# Designing a minibinder against CyaY

How can a small protein hold a surface that mixes oily side chains with charged and polar ones? Burying hydrocarbon is favourable, but a polar group taken out of water needs a new partner. The iron donor protein CyaY from Tubulinosematidae poses this problem at a site where leucines and a phenylalanine lie among lysines, arginine, serines and asparagines.

The target sequence is: MEKCNFNDSIKETLIKLYEKLFKSPFTSDIDLNNNVLTWKVANIGDYVFNKQSPTKQLWISSPISGPIKFDFVDCKFYNKKSDLFFKKYIRNELSSIKLRHNEK

The starting minibinder, 93 residues long, is: QSVYEVYDKMKSFFEELDEESLQFFKLMVDEEEEYSEKEMAEILINIAEEIINEYKKEGKEDYIKYLEELKSILEVILAFVKKRLALESKLNQ

The predicted pose of the binder on its target:
Amino acid sequence: MEKCNFNDSIKETLIKLYEKLFKSPFTSDIDLNNNVLTWKVANIGDYVFNKQSPTKQLWISSPISGPIKFDFVDCKFYNKKSDLFFKKYIRNELSSIKLRHNEK
Amino acid sequence: QSVYEVYDKMKSFFEELDEESLQFFKLMVDEEEEYSEKEMAEILINIAEEIINEYKKEGKEDYIKYLEELKSILEVILAFVKKRLALESKLNQ
């Protein structure tokens, strides 16, 4: 029986991301409400991660890299234009955040 | 030496000596996630490079030396994995 669908996968993704980022030393504030995760990163800016049900996408606004959208493909969130899975995108953003903190 | 042996060594090093870097390590590596050998090596190299840069600013020469040793092992592993994948691609053509 298939357990992989968009609604369950996006919910799990946002909850796990919230729990990870809540513990992060980079976080000044974080809130997960109504399928919108807002993450305020100290001295850098605000991320928004939101569920887009009509298109089955995860939409992100990054203060570093700008807007990006991930399609739900084979139980994962993927952006074809950049050839990026969502989890690698997050690692890239965390590296950029750490680099900026080390510069100061 | 396997990529996961380096993972364990790097994690243990941070657990004993550098809690701040351990927090970054845990943000970059999800213990519940399955990573390919290539992917894990790339992540661990990235972590090492970021933390080495920080240690250089702090003058932590012994810490730098240890992480450079781990990074060197990972670079050898990554080079081997890339050659294997390229060969597999040719055989599938």

All structures and outcomes here are computed predictions, with no experimental measurement behind them. Each candidate in this ranked series makes one substitution in the template, meaning the best design so far. Substitutions always refer to the binder.

## The far end of helix 3 and the face of helix 2

Is the K57R candidate worse at binding than the template? No, it is predicted to be about equivalent, and the template stays. Binder Lys57 rests against target Asn102 and hydrogen-bonds to its backbone. Arginine keeps the positive charge and the contact but loses the bond, while binder Glu50 leaves target Lys98. Neither loss seems to matter much.

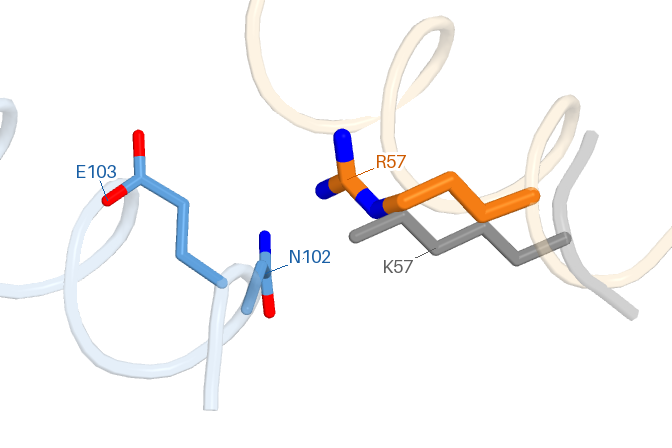
K57R beside target Asn102 and Glu103, with the old side chain gray, the new one orange and target residues blue. Each close-up shows one of several predicted models, with close polar atoms joined by dashes; the discussion ignores those that don't recur across predictions.

If the L27I candidate were made, would it lose grip on the target? Yes, its grip is expected to loosen. Binder Leu27 nestles among target Lys20, Ser24, Phe26 and Leu94, with a backbone hydrogen bond to Lys20. Isoleucine keeps all of this except Phe26. It branches closer to the backbone, which probably makes it a poorer fit.

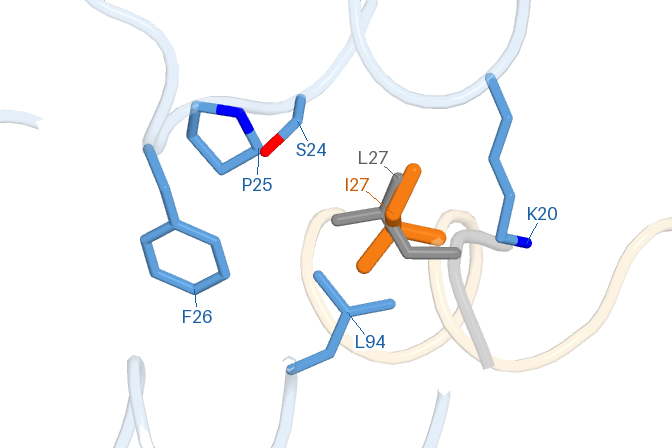
L27I among target Lys20, Ser24, Phe26 and Leu94.

How does F24Q affect the bound state? The modelled complex is greatly destabilised. Binder Phe24 lies against target Phe26 and Lys98, whereas the glutamine candidate cannot be placed reliably on the target. A polar amide is presumably a poor replacement for a ring that can cover both an aromatic neighbour and a lysine's hydrocarbon stem.

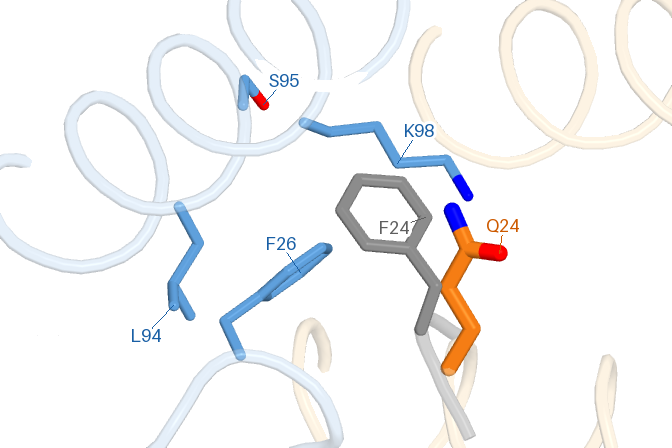
F24Q with target Phe26, Leu94, Ser95 and Lys98.

Does L27Q bind less well than the template? Yes, it is predicted to be far worse. No dependable bound arrangement emerges, so there are no new contacts to inspect. Leucine's hydrophobic neighbours, target Phe26 and Leu94, would likely offer glutamine little in return for the water it sheds.

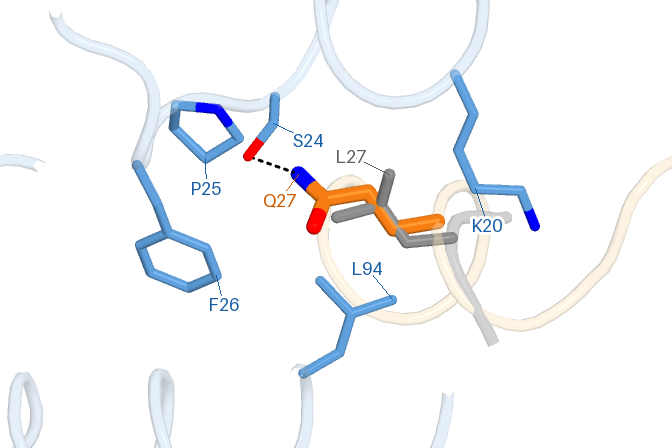
L27Q with target Lys20, Ser24, Phe26 and Leu94.

Would F24L cost the binder some grip? Yes, its predicted grip loosens sharply. Leucine is hydrophobic, yet the binder's position becomes uncertain. This suggests that oiliness alone is insufficient beside target Phe26 and Lys98, and that the ring's size or flatness matters.

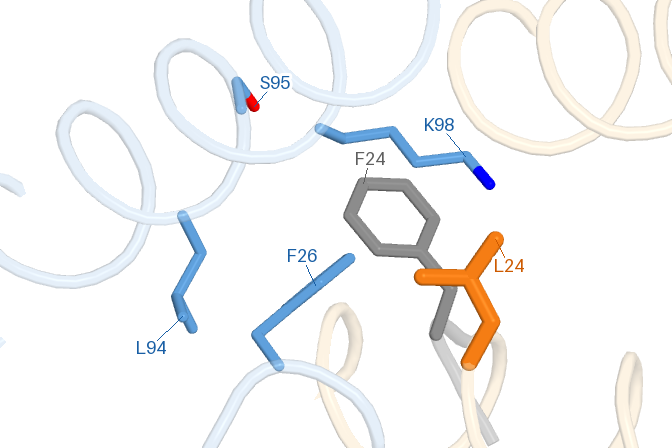
F24L near target Phe26, Leu94 and Lys98.

## Both helices and the target's helical surface

What is the impact of N46Q on the bound state? The computed complex is stabilised, and this candidate becomes the template. Binder Asn46, on helix 3, hydrogen-bonds to target Ser95. Glutamine carries the same amide one carbon farther out and bonds to target Asn92 as well, a plausible source of the gain. Elsewhere, binder Phe24 and Glu50 meet target Ser95 and binder Glu54 meets target Asn102, although binder Lys57 loses its hydrogen bond.

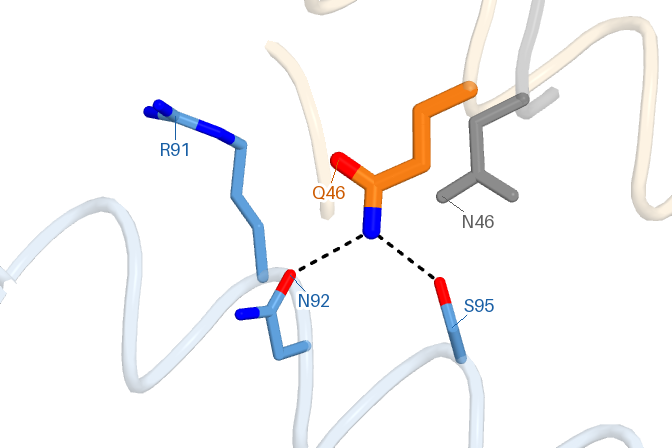
N46Q facing target Arg91, Asn92 and Ser95.

Is L27I worse at binding than the template now that both carry Gln46? Yes, predicted binding is again weaker. Isoleucine once more gives up target Phe26 while retaining leucine's other partners. The repeated loss supports the idea that side-chain shape matters here.

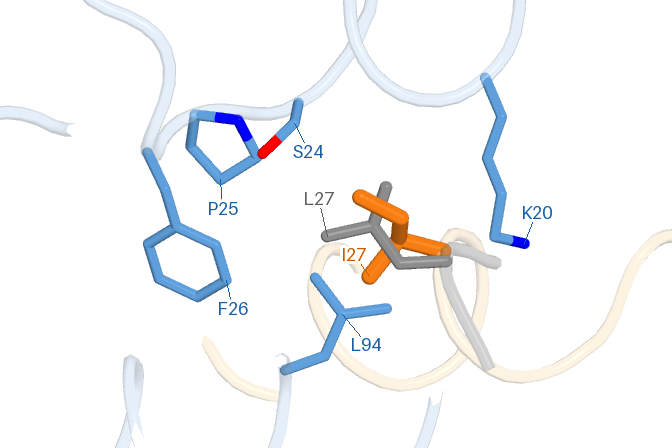
L27I in the Gln46 template, with target Lys20, Ser24, Phe26 and Leu94.

If M28L were made, would the binder's hold slacken? Yes, a looser hold is expected. On helix 2, both Met28 and its replacement touch target Arg91 and Leu94. However, binder Phe24 parts from target Leu94, and binder Glu50 from target Ser95. Branched leucine may seat the surrounding interface less well than flexible methionine does.

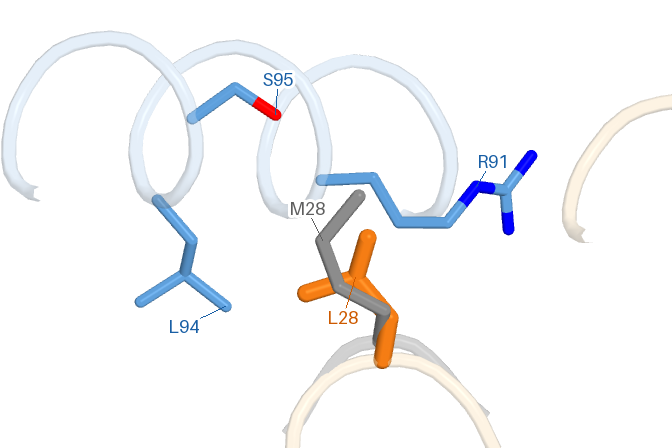
M28L beside target Arg91, Leu94 and Ser95.

What does L27W do to the bound state? It is predicted to destabilise it severely. Leucine fits between target Lys20, Ser24, Phe26 and Leu94, but tryptophan yields no trustworthy complex. Its double ring is probably too bulky for that space.

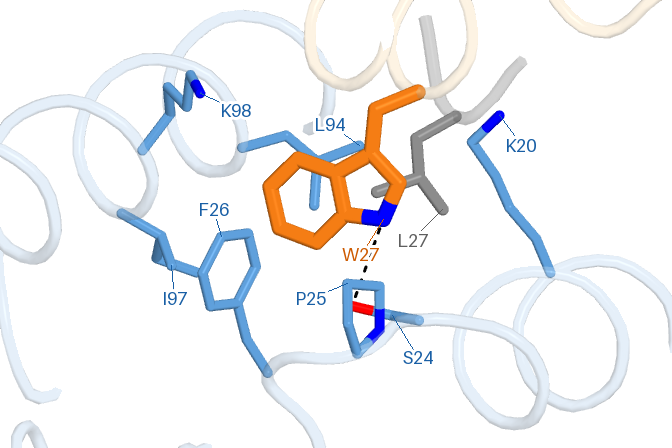
L27W with target Lys20, Phe26, Leu94, Ile97 and Lys98.

Is E54Q a poorer binder than the template? No, it is predicted to be better, and Gln54 is carried forward alongside Gln46. In the outgoing template, Glu54 on helix 3 touches and hydrogen-bonds to target Asn102. Glutamine stays against Asn102 but bonds to target Lys98 instead, while binder Phe24 loses target Ser95. A neutral amide may be cheaper to bury partly than a carboxylate, even near a lysine.

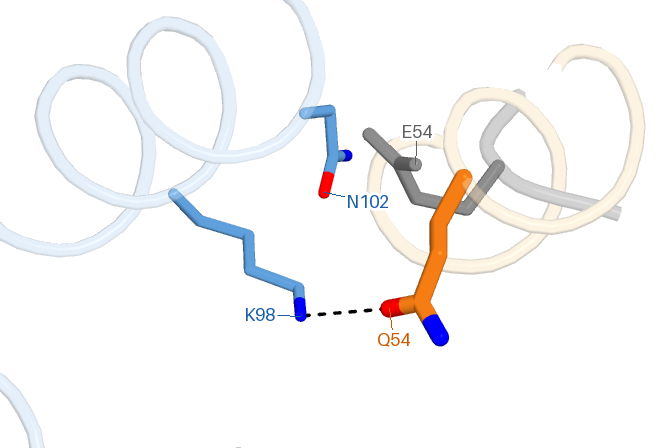
E54Q with target Lys98 and Asn102.

Would the M28Q candidate lose grip? Yes, its modelled grip is much looser. Glutamine stays against target Arg91 and adds hydrogen bonds to that residue's backbone and to target Ser95, but lacks methionine's contact with target Leu94. Binder Phe24 and Glu50 gain interactions with Ser95, while binder Leu27, Gln46 and Gln54 lose interactions with target Lys20, Asn92 and Asn102, respectively. The new bonds apparently cannot repay the lost hydrophobic contact and wider disturbance.

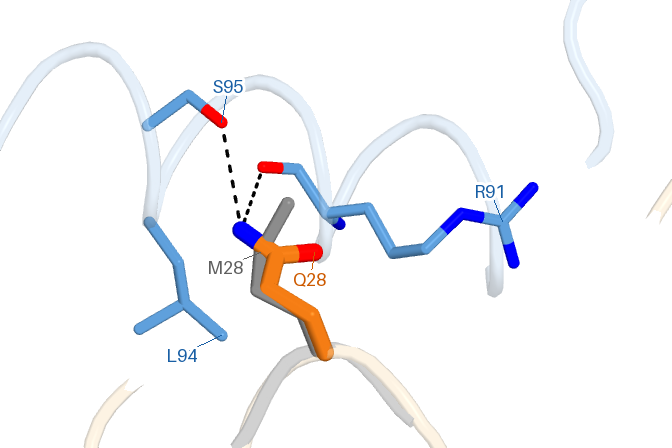
M28Q near target Arg91, Leu94 and Ser95.

## Helix 2 and the target's loop and leucine patch

How would you characterise the effect of Q23W on the bound state? The predicted complex is destabilised. Binder Gln23 only grazes target Pro25. Tryptophan lies against both Pro25 and target Lys23, and binder Phe24 regains target Ser95. These added contacts do not explain the decline.

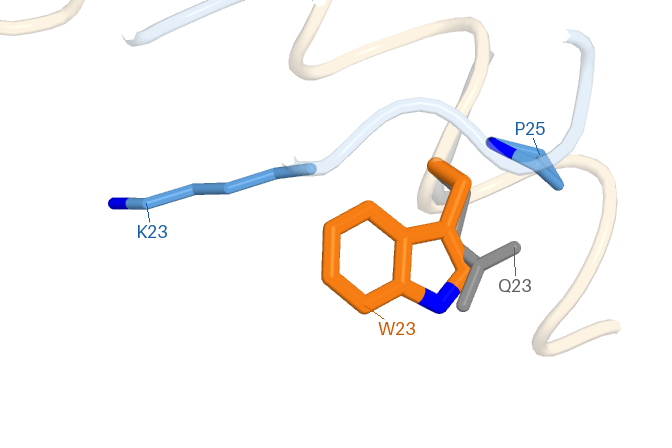
Binder substitution Q23W beside target Lys23 and Pro25.

Does M28E bind worse than the template? Yes, far worse by prediction, with no convincing placement on the target. Target Arg91 might seem a natural partner for glutamate, but methionine also covers target Leu94. Putting a charge against that hydrocarbon probably costs more than any attraction returns.

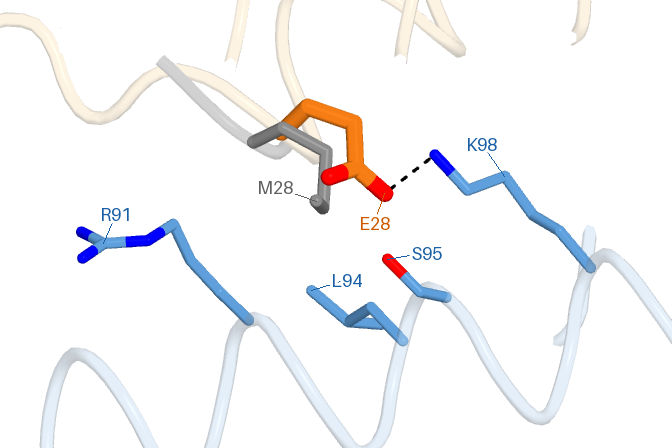
M28E with target Arg91, Leu94, Ser95 and Lys98.

If F24D were made, would the grip weaken? Yes, it is expected to weaken greatly. The template's Phe24 contacts target Phe26, Leu94 and Lys98, whereas aspartate leaves the bound arrangement unresolved. Short and charged, it seems unable to replace the ring, despite the nearby lysine.

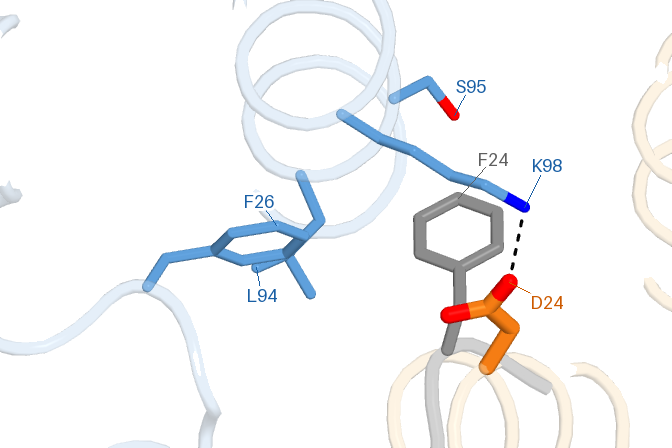
F24D among target Phe26, Leu94, Ser95 and Lys98.

## Helix 3 and the loop before it

How does I51Y alter the bound state? The modelled complex is less stable. Binder Ile51 scarcely reaches target Lys98, while tyrosine leans against it. Binder Glu50 gains a hydrogen bond to target Ser95, and binder Gln54 trades close packing on target Asn102 for a hydrogen bond. The larger ring may unsettle its neighbours, but the contacts give no clear cause.

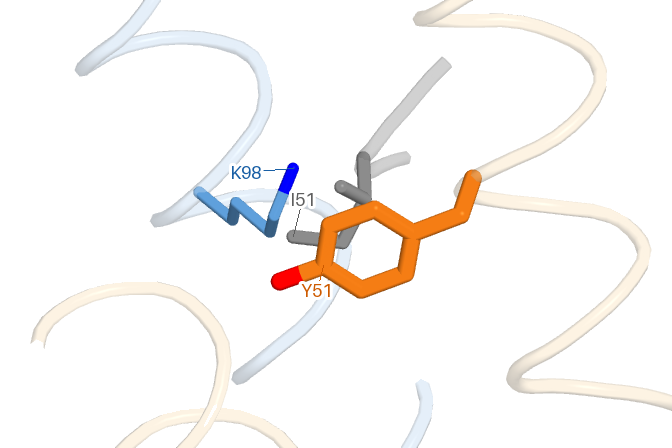
I51Y next to target Lys98.

Is K57N worse at binding than the template? No, its predicted binding is about the same, so Lys57 stays. Lysine touches target Asn102, while asparagine hydrogen-bonds to that residue's backbone. Together with the arginine result, this suggests a tolerant edge position where positive charge is optional.

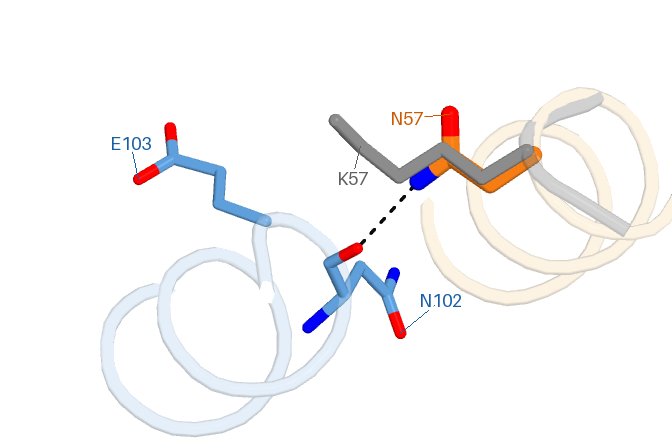
K57N beside target Asn102 and Glu103.

Would E50V loosen the binder's grip? No, the predicted grip tightens greatly, and this candidate becomes the template. Binder Glu50 touches target Ser95 and has a backbone hydrogen bond with target Asn102. Valine keeps both and also fits against target Lys98 and Leu99. Binder Asn53 now meets Leu99 and bonds to Asn102, and binder Phe24 regains Ser95. A compact hydrophobic side chain probably lets the helices sit together more snugly without burying a charge.

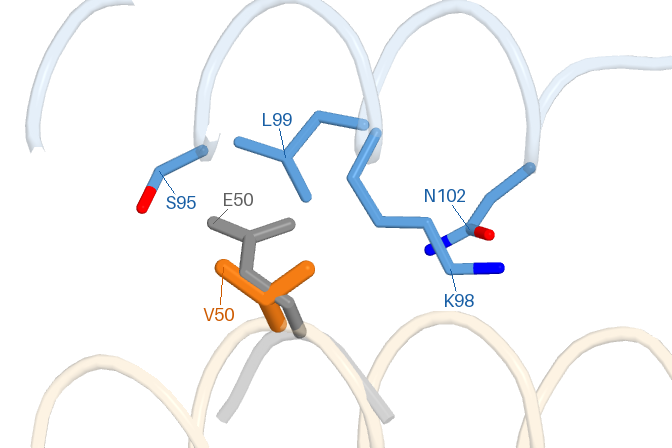
E50V facing target Ser95, Lys98, Leu99 and Asn102.

What effect does E33Y have on the bound state? Its computed stability is essentially unaltered, and the template keeps Glu33. This binder loop residue lies against target Lys87 and forms a salt bridge with it. Tyrosine retains the contact without the charge pairing, so either the bridge contributes little or the ring compensates.

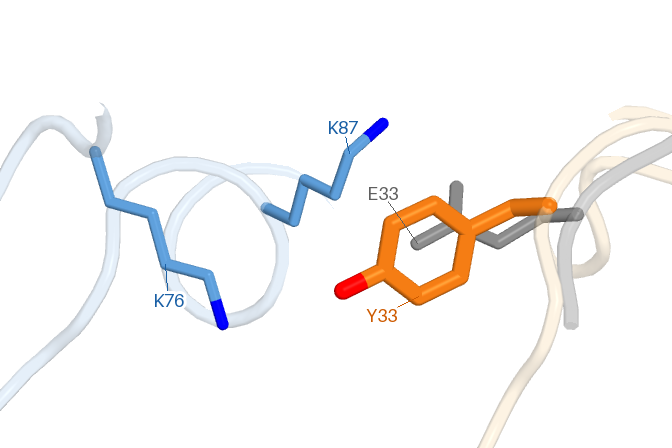
E33Y with target Lys76 and Lys87.

## The whole interface

The best design overall carries N46Q/E50V/E54Q. It is predicted to bind far better than the start, with a confidently modelled interface.

Its sequence is: QSVYEVYDKMKSFFEELDEESLQFFKLMVDEEEEYSEKEMAEILIQIAEVIINQYKKEGKEDYIKYLEELKSILEVILAFVKKRLALESKLNQ

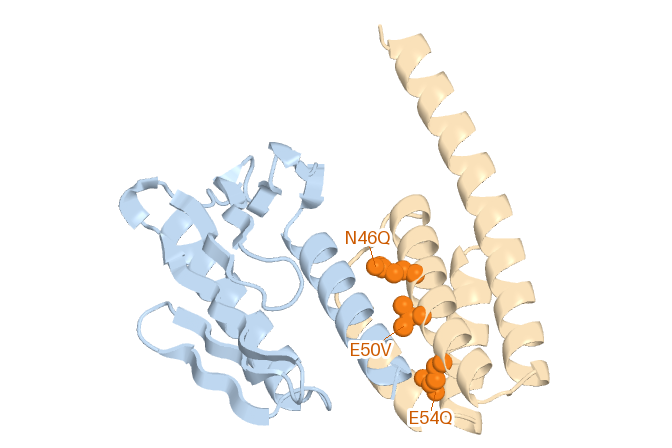
The final complex, with the target pale blue, the binder pale orange and the N46Q/E50V/E54Q side chains as orange spheres.

What does this target want from a binder? The predictions favour a closely fitted hydrophobic centre on helix 2: aromatic Phe24 against target Phe26, Leu94 and Lys98, Leu27 reaching target Phe26, and flexible Met28 across target Arg91 and Leu94. On helix 3, they favour small, nonpolar Val50 against target Lys98 and Leu99, flanked by neutral amides, with Gln46 bonding to target Asn92 and Ser95, and Gln54 to target Lys98. Binder positions 33 and 57 tolerate the alternatives tried.

The predictions argue against polar or charged side chains at binder positions 24, 27 and 28, where even the hydrophobic replacements tried fare worse. They also disfavour large rings at binder positions 23, 27 and 51. An extra contact or hydrogen bond appears worthwhile only when the side chain's shape and polarity suit its surroundings.